Mutating a minibinder against Pcc1

The starting design was a helical minibinder of 93 residues, modelled against the transcription factor Pcc1 from Methanobrevibacter. It lay with its third helix across a helical face of the target, while its first and fourth helices met a hydrophobic patch near the end of the target chain. All structures and binding effects described here were computed, and none was measured.

Target sequence: MDDDLFSNIKSIKNEITFNFDSSEDAKIVYDSISIELETSPDYRSIVHISHLISKIILNIESKDLTSYRASINSVVKWINLVMDIRDLVN

Starting design: SKENKELLKAAVDIVMFYKKIQKIKDKKEKQKKLIKVRKKLIKAYVMIGLPFELKDNDEKKLEEYIIRLVISIKKNEEAKRLFEKYLEEADNQ

Folding the sequences together gives this model.
């Protein structure tokens, strides 16, 4: 049903900005996620992250909606995990 | 296994010790404690087989190594559940 709706889509490109309260938070999240992306690459999408002061900019290119959802869910899960650990230790 | 339990308890010790350091106002006292954090992390990183390359006791860099340690543990579901159990037990004391 949903797959039929998107059968003509050849790719999905998206840029997502995550804003943090401080540049320190953004830097730690960026550093931690970069390591995980390097050691556990996602085959379903091209994922690139960059860091700018108190922001993380996520660029995703996916072949279909299923790959996009999986990739964005994974990145958001990592961000939440890192922030949970920061809250735990601070 | 016994080795896994040793690692998980070491990680819980590091987390709980670092949390207490965050409340220290005296800069000299805090710096002495951060030296201990680095020593504890070196041992834990040997256990997980990951490189530890930090040469100083910078608080934010040490925190990044703690985060990486906990992430490494949580990649294994059994280790994750046991770590969370030990952490809850330590927090209740």
């Amino acid at each position: 049903m949903d797959d039929d709706l998107f059968s003509n889509i050849k790719s999905i490109k998206n840029e997502i900005t995550f804003n943090f309260d401080s540049s320190e938070d953004a830097k730690i999240v960026y550093d931690s996620i970069s390591i995980e992306l390097e050691t556990s690459p996602d085959y379903r999408s091209i994922v690139h992250i960059s860091h700018l002061i108190s922001k993380i900019i996520l660029n995703i290119e996916s072949k279909d909606l299923t790959s996009y959802r999986a990739s964005i869910n994974s990145v958001v899960k990592w961000i939440n995990l890192v922030m949970d650990i920061r809250d735990l230790v601070n | 296994s016994k080795e896994n339990k040793e690692l998980l308890k070491a990680a819980v010790d590091i987390v709980m010790f670092y949390k207490k350091i965050q409340k220290i106002k005296d800069k000299k006292e805090k710096q002495k404690k951060l030296i201990k954090v680095r020593k504890k992390l070196i041992k834990a990183y040997v256990m997980i087989g990951l490189p530890f390359e930090l040469k100083d006791n910078d608080e934010k860099k040490l925190e990044e190594y703690i985060i990486r340690l906990v992430i490494s543990i949580k990649k294994n579901e059994e280790a994750k559940r046991l770590f969370e159990k030990y952490l809850e037990e330590a927090d209740n004391q």

Along binder helix 3, I67, V70 and I71 covered a nonpolar strip formed by target W78, L81, V82 and I85. Around them, binder K60, E63 and K75 formed salt bridges with target E24, R86 and E36, respectively. This was the first working design, and a candidate replaced it only when predicted to bind better.

The first candidate, V15→M with L87→F, weakened predicted binding. Binder V15 in helix 1 had touched target L88 and V89, and binder L87 in helix 4 had also met L88. The candidate could not be placed reliably on the target. Larger side chains may have crowded this patch, but neither mutation was tested alone.

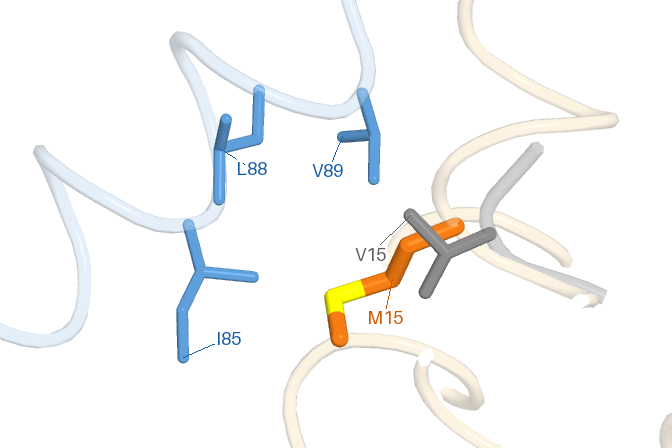
Binder V15→M near target I85, L88 and V89, with the old side chain in gray, the new one in orange and target residues in blue. Each close-up shows one of several predicted models, with close polar atoms joined by dashes; the text goes by what most predictions agree on, which may be fewer bonds.

When K19→E and I71→E were introduced into the working design, predicted binding declined. Binder K19 had rested against target L88 and V89, and I71 against target E36, W78 and L81. The new arrangement was uncertain, but a glutamate at 71 would plausibly suffer both from burial among nonpolar groups and from repulsion by target E36.

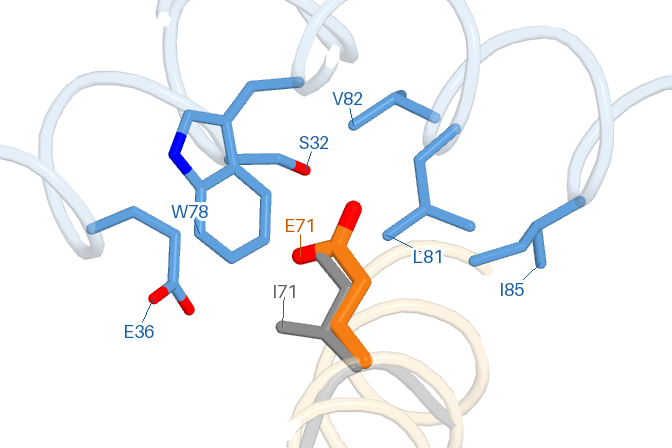
Binder I71→E, overlaid on the earlier design's pose, with target S32, E36, W78, L81, V82 and I85.

A single mutation was made in helix 3, R68→Y, and the predicted outcome was a decline. The arginine had lain against target I35, and no dependable placement emerged with tyrosine. A rigid ring may have been a poor substitute for a flexible, positive side chain beside this acidic target helix.

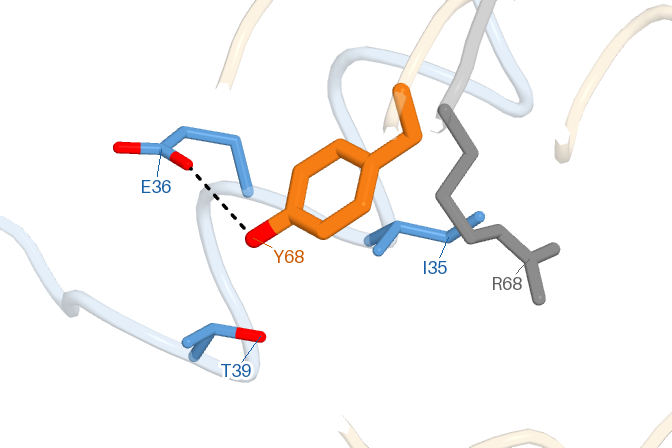
Binder R68→Y with target I35, E36 and T39.

For E63→Q with R68→T, the expected affinity fell below that of the working design. The pair removed the charge that binder E63 had offered target R86 and shortened the side chain that had reached target I35. With the candidate's position unresolved, either loss could have been responsible.

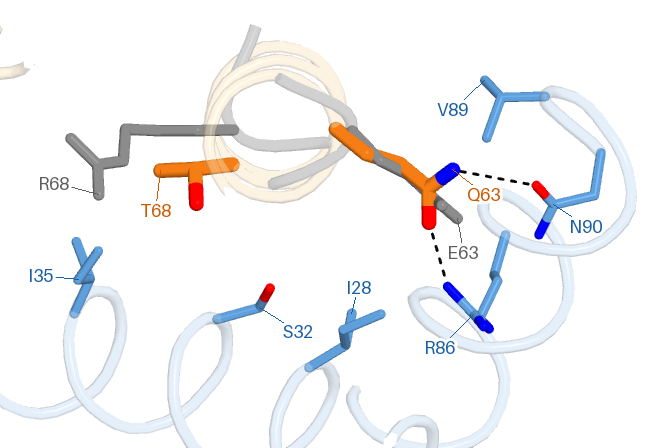
Binder E63→Q and R68→T with target I28, S32, I35, R86, V89 and N90.

K19→R with E63→Q had essentially no effect on predicted binding. Binder R19 traded the lysine's nonpolar contacts for a hydrogen bond to the backbone of target L88. Binder Q63 kept the hydrogen bond to target N90, losing contact with R86 and V89 but also the repulsion from target E24. This suggested that the salt bridge was dispensable and that R68→T had been the likelier problem in the previous candidate, although R19 might have compensated here. Neither mutation was kept.

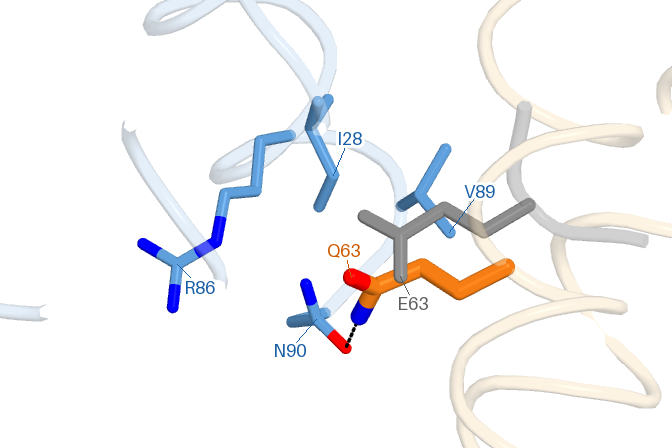
Binder E63→Q with target I28, R86, V89 and N90.

When I66→Y and I67→E were introduced, modelled binding declined. Binder I66 had only grazed target V89, whereas I67 had sat against target V82 and I85. The new contacts could not be trusted, but a charge facing those nonpolar residues was a plausible cost.

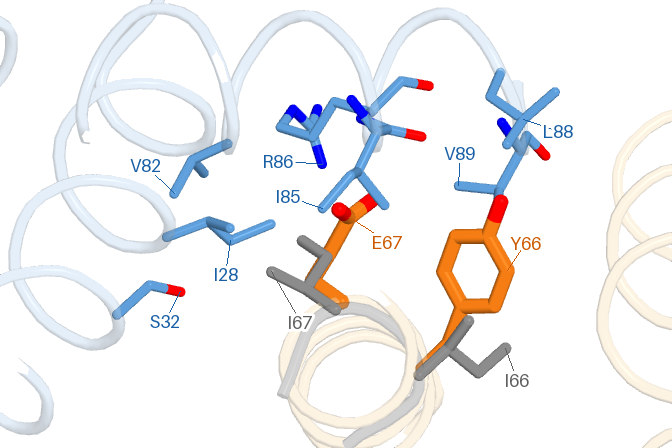
Binder I67→E and I66→Y, overlaid on the earlier design's pose, with target residues including V82, I85 and V89.

The next candidate combined V15→M and E63→Y, and the result was weaker predicted binding. It enlarged the binder residue beside target L88 and V89 and put a bulky ring where glutamate had paired with target R86. No clear binding arrangement emerged. Both candidates carrying M15 had now fared worse, though each had a second mutation.

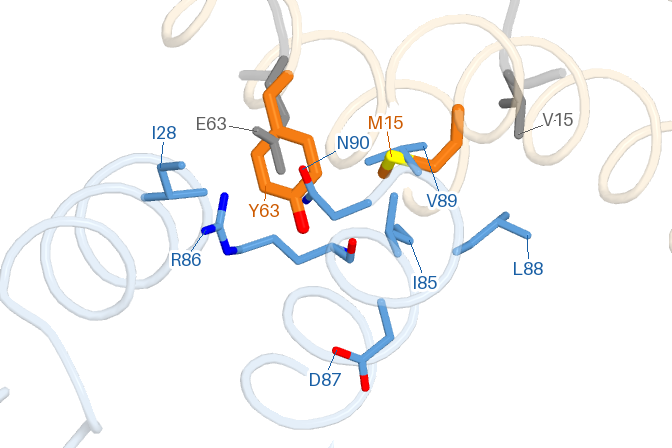
Binder E63→Y and V15→M, overlaid on the earlier design's pose, with target residues including R86, L88 and V89.

For Y18→R with E63→P, the computed affinity was lower than the working design's. Binder Y18 had leaned on target V89, and E63 had engaged target R86, V89 and N90. The candidate's placement was doubtful. Proline lacks the backbone hydrogen that a helix uses for bonding, so it may have distorted helix 3, while arginine removed an aromatic surface from helix 1.

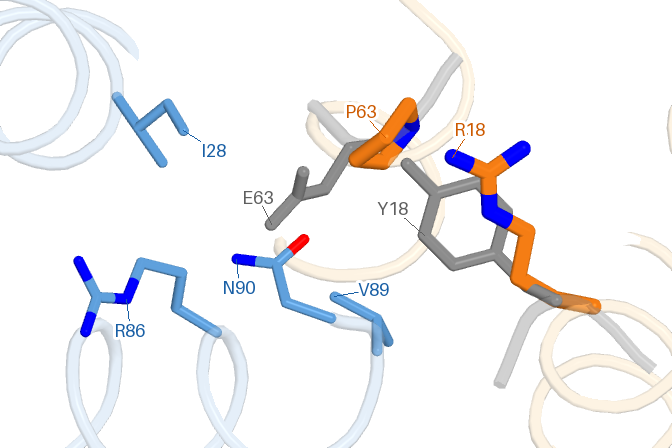
Binder E63→P and Y18→R with target I28, R86, V89 and N90.

E63→L with D91→L improved predicted binding. Binder L63 gave up the salt bridge and hydrogen bond, escaped the like charge of target E24, and settled against target I28 and V89. In helix 4, L91 reached target L88, where the aspartate had made no lasting contact. Binder K74 also gained target L81, while V15 lost target V89. Both leucines appeared to match nonpolar target surface better than the acids had, though their shares could not be separated. This candidate became the working design.

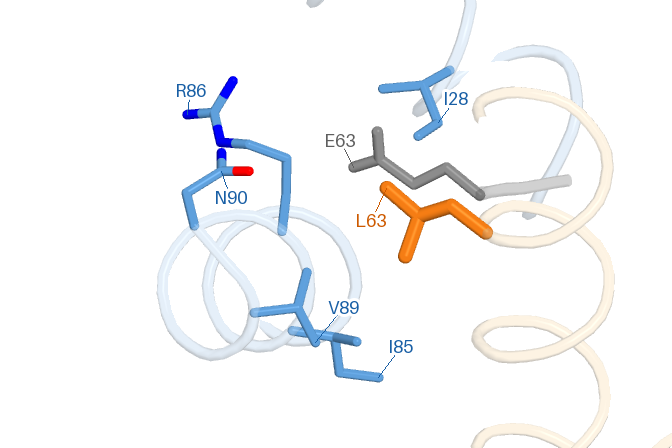
Binder E63→L with target I28, I85, R86, V89 and N90.

When I71→H and L87→G were added to this new working design, predicted binding declined sharply. Binder I71 had nestled against target E36, W78 and L81, and L87 against target L88. No credible complex was obtained. Histidine brought polarity to one hydrophobic contact, while glycine erased the other and may also have loosened helix 4.

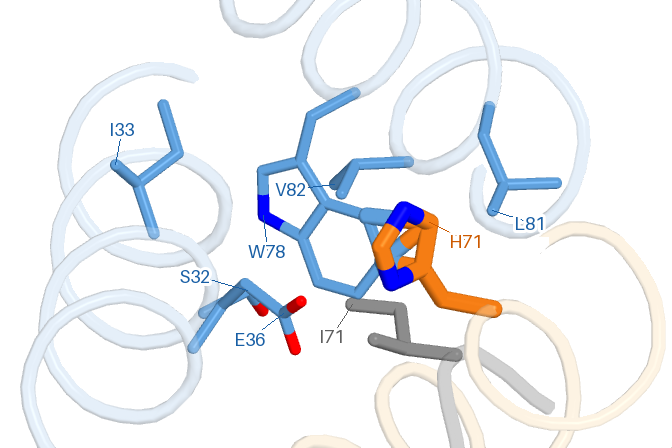
Binder I71→H with target S32, I33, E36, W78, L81 and V82.

The binder next received V46→K and E64→V, and the predicted outcome was a large improvement. Position 46, in helix 2, had no stable contact with the target before or after. Binder V64 touched target I28 and D31 as the glutamate had, but without setting a negative charge beside D31. Binder I67 and R68 also came into contact with target S32. Relief of repulsion at 64 was the likeliest explanation, although no candidate isolated it. Both mutations were carried forward.

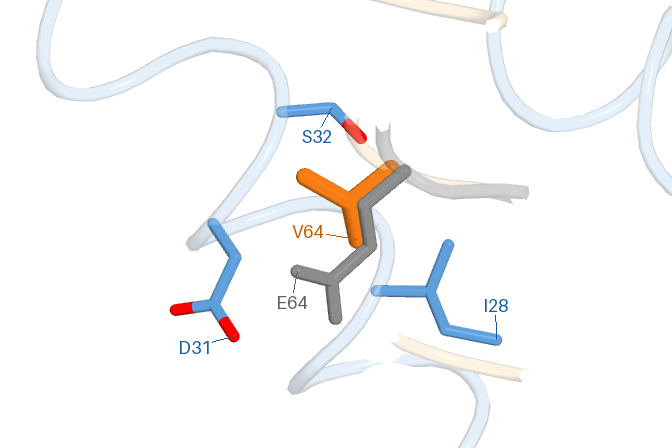
Binder E64→V with target I28, D31 and S32.

For Y18→W with K60→R, the expected affinity dropped relative to the working design. Binder W18 stayed on target V89 and added a hydrogen bond to target N90, but R60 moved to target K27 and I28, abandoning the salt bridge with E24. The recently gained contacts with target S32 disappeared, as did that between binder K74 and target L81. Gains at the edge of the interface apparently failed to offset losses along helix 3.

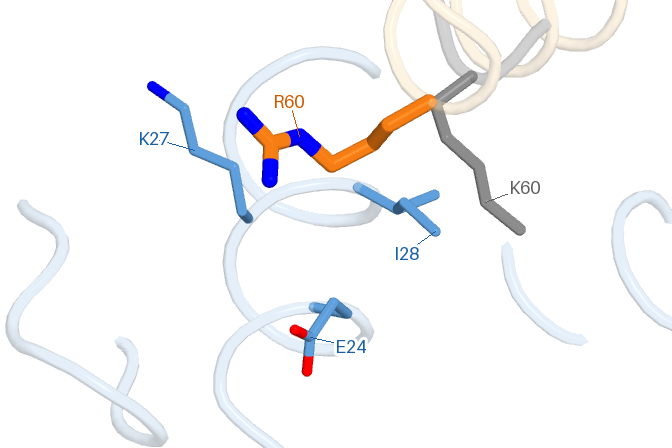
Binder K60→R with target E24, K27 and I28.

I67→N improved predicted binding. The isoleucine had touched target S32, V82 and I85. Asparagine let go of I85, stayed against the other two and formed a hydrogen bond with S32. Nearby, binder I71 gained target I33, and K74 gained target W78. A neutral amide probably suited this border between polar and nonpolar surface because it could partner the serine without burying a charge, as the earlier glutamate would have done. The mutation joined the working design.

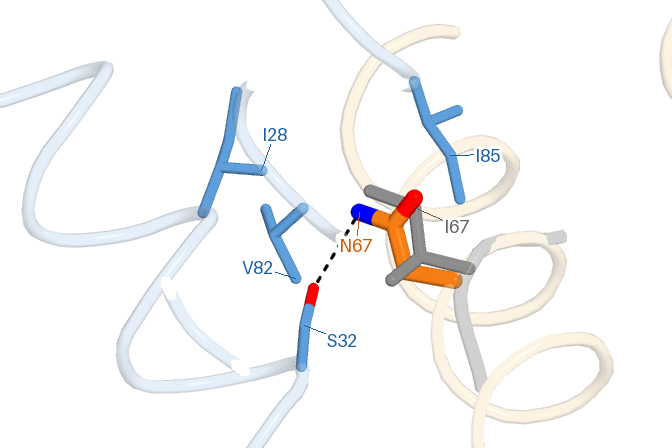
Binder I67→N with target I28, S32, V82 and I85.

When N57→D and E84→F were introduced, computed binding declined. Neither binder position, 57 in a loop or 84 in helix 4, touched the target consistently in either form. Binder I71 lost its contact with target L81, but the contacts offered no direct explanation for the result.

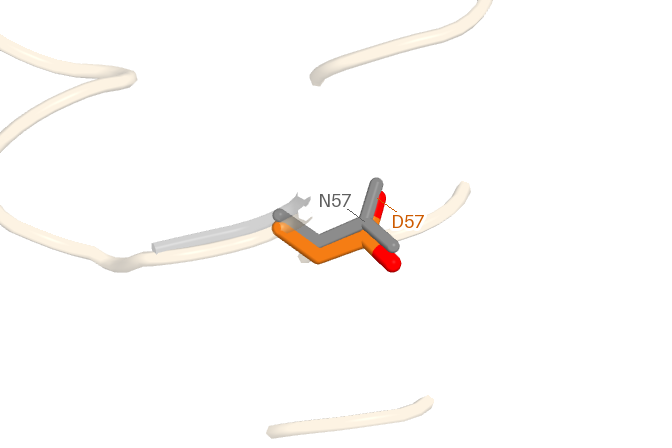
Binder N57→D, with no target residue near enough to be drawn.

The mutation I71→H was then made alone, and the outcome was a steep decline in predicted binding. Binder I71 had been surrounded by target I33, E36, W78 and L81, and with histidine the binder found no convincing position. This time the loss needed no help from L87→G. The site seemed to require an aliphatic side chain that a flat, polar ring could not imitate.

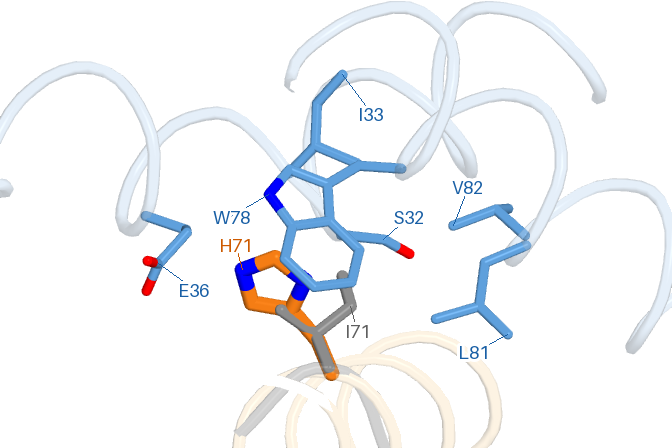
Binder I71→H, overlaid on the earlier design's pose, with target S32, I33, E36, W78, L81 and V82.

For I71→W with K74→Y, the modelled affinity was below the working design's. Binder W71 kept target W78 and L81 but exchanged I33 and E36 for K77, while Y74 kept target L81 and lost W78. Further along the helix, binder V64 lost target I28, and R68 shifted from target S32 to I35. The larger rings may have displaced helix 3, suggesting that shape mattered as well as hydrophobicity.

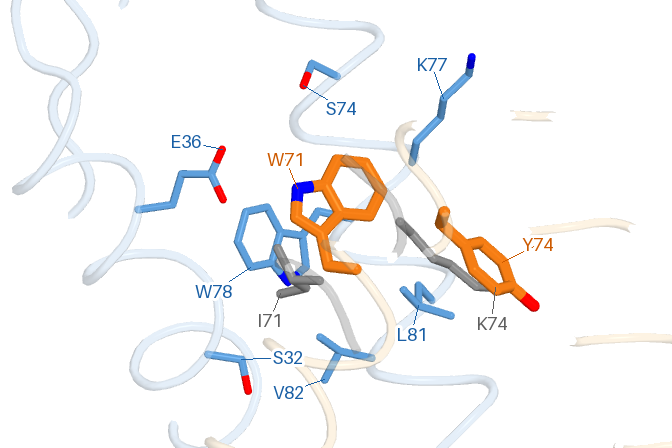
Binder I71→W and K74→Y with target residues including E36, K77, W78 and L81.

K75→A left predicted binding about the same. Binder A75 still touched target W78, but the salt bridge to target E36 was gone, and binder I71 lost target L81. The ion pair may have contributed little because water competes well for exposed charges. The working design kept its lysine.

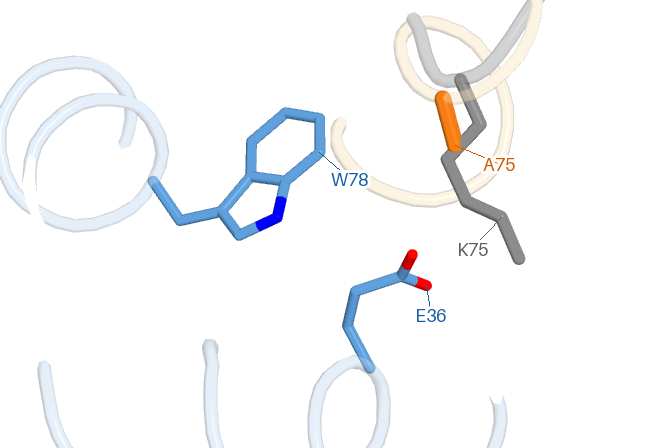
Binder K75→A with target E36 and W78.

The best design overall carried V46→K, E63→L, E64→V, I67→N and D91→L. It was predicted to bind far better than the starting design, and its interface was modelled with confidence.

Final design: SKENKELLKAAVDIVMFYKKIQKIKDKKEKQKKLIKVRKKLIKAYKMIGLPFELKDNDEKKLLVYINRLVISIKKNEEAKRLFEKYLEEALNQ

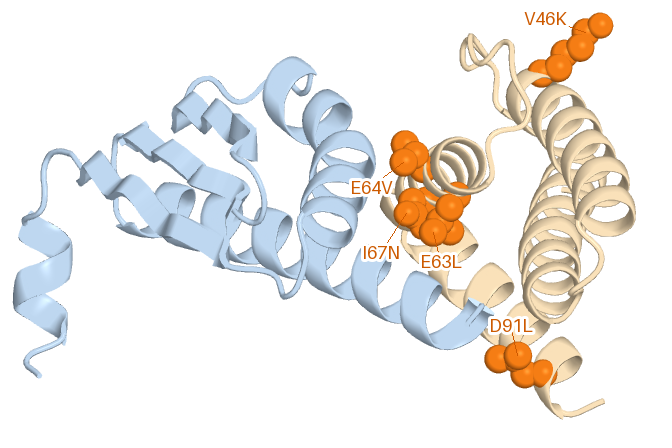
The whole final complex, with the target in pale blue, the binder in pale orange and side chains that differ from the start as orange spheres.

Against Pcc1, the predictions favored an interface carried by binder helix 3. Position 71 did best as isoleucine, fitted among target I33, E36, W78 and L81, with binder V70 and K74 covering adjacent surface. Position 67 favored a neutral hydrogen-bond partner for target S32. Positions 63 and 64 did best as aliphatic residues over target I28, although that evidence came from paired mutations. Binder R68 reached the backbone of target D31 and K60 paired with target E24, whereas the charge at binder position 75 appeared optional. Beside this helix, binder Y18, K19, L87 and L91 supplied nonpolar surface for target L88 and V89.

The predictions argued most clearly against histidine at binder position 71 and tyrosine at 68. With less certainty, they also disfavored acids at 63, 64, 67 and 71, bulky rings at 71 and 74 together, and proline or glycine in the contacting helices.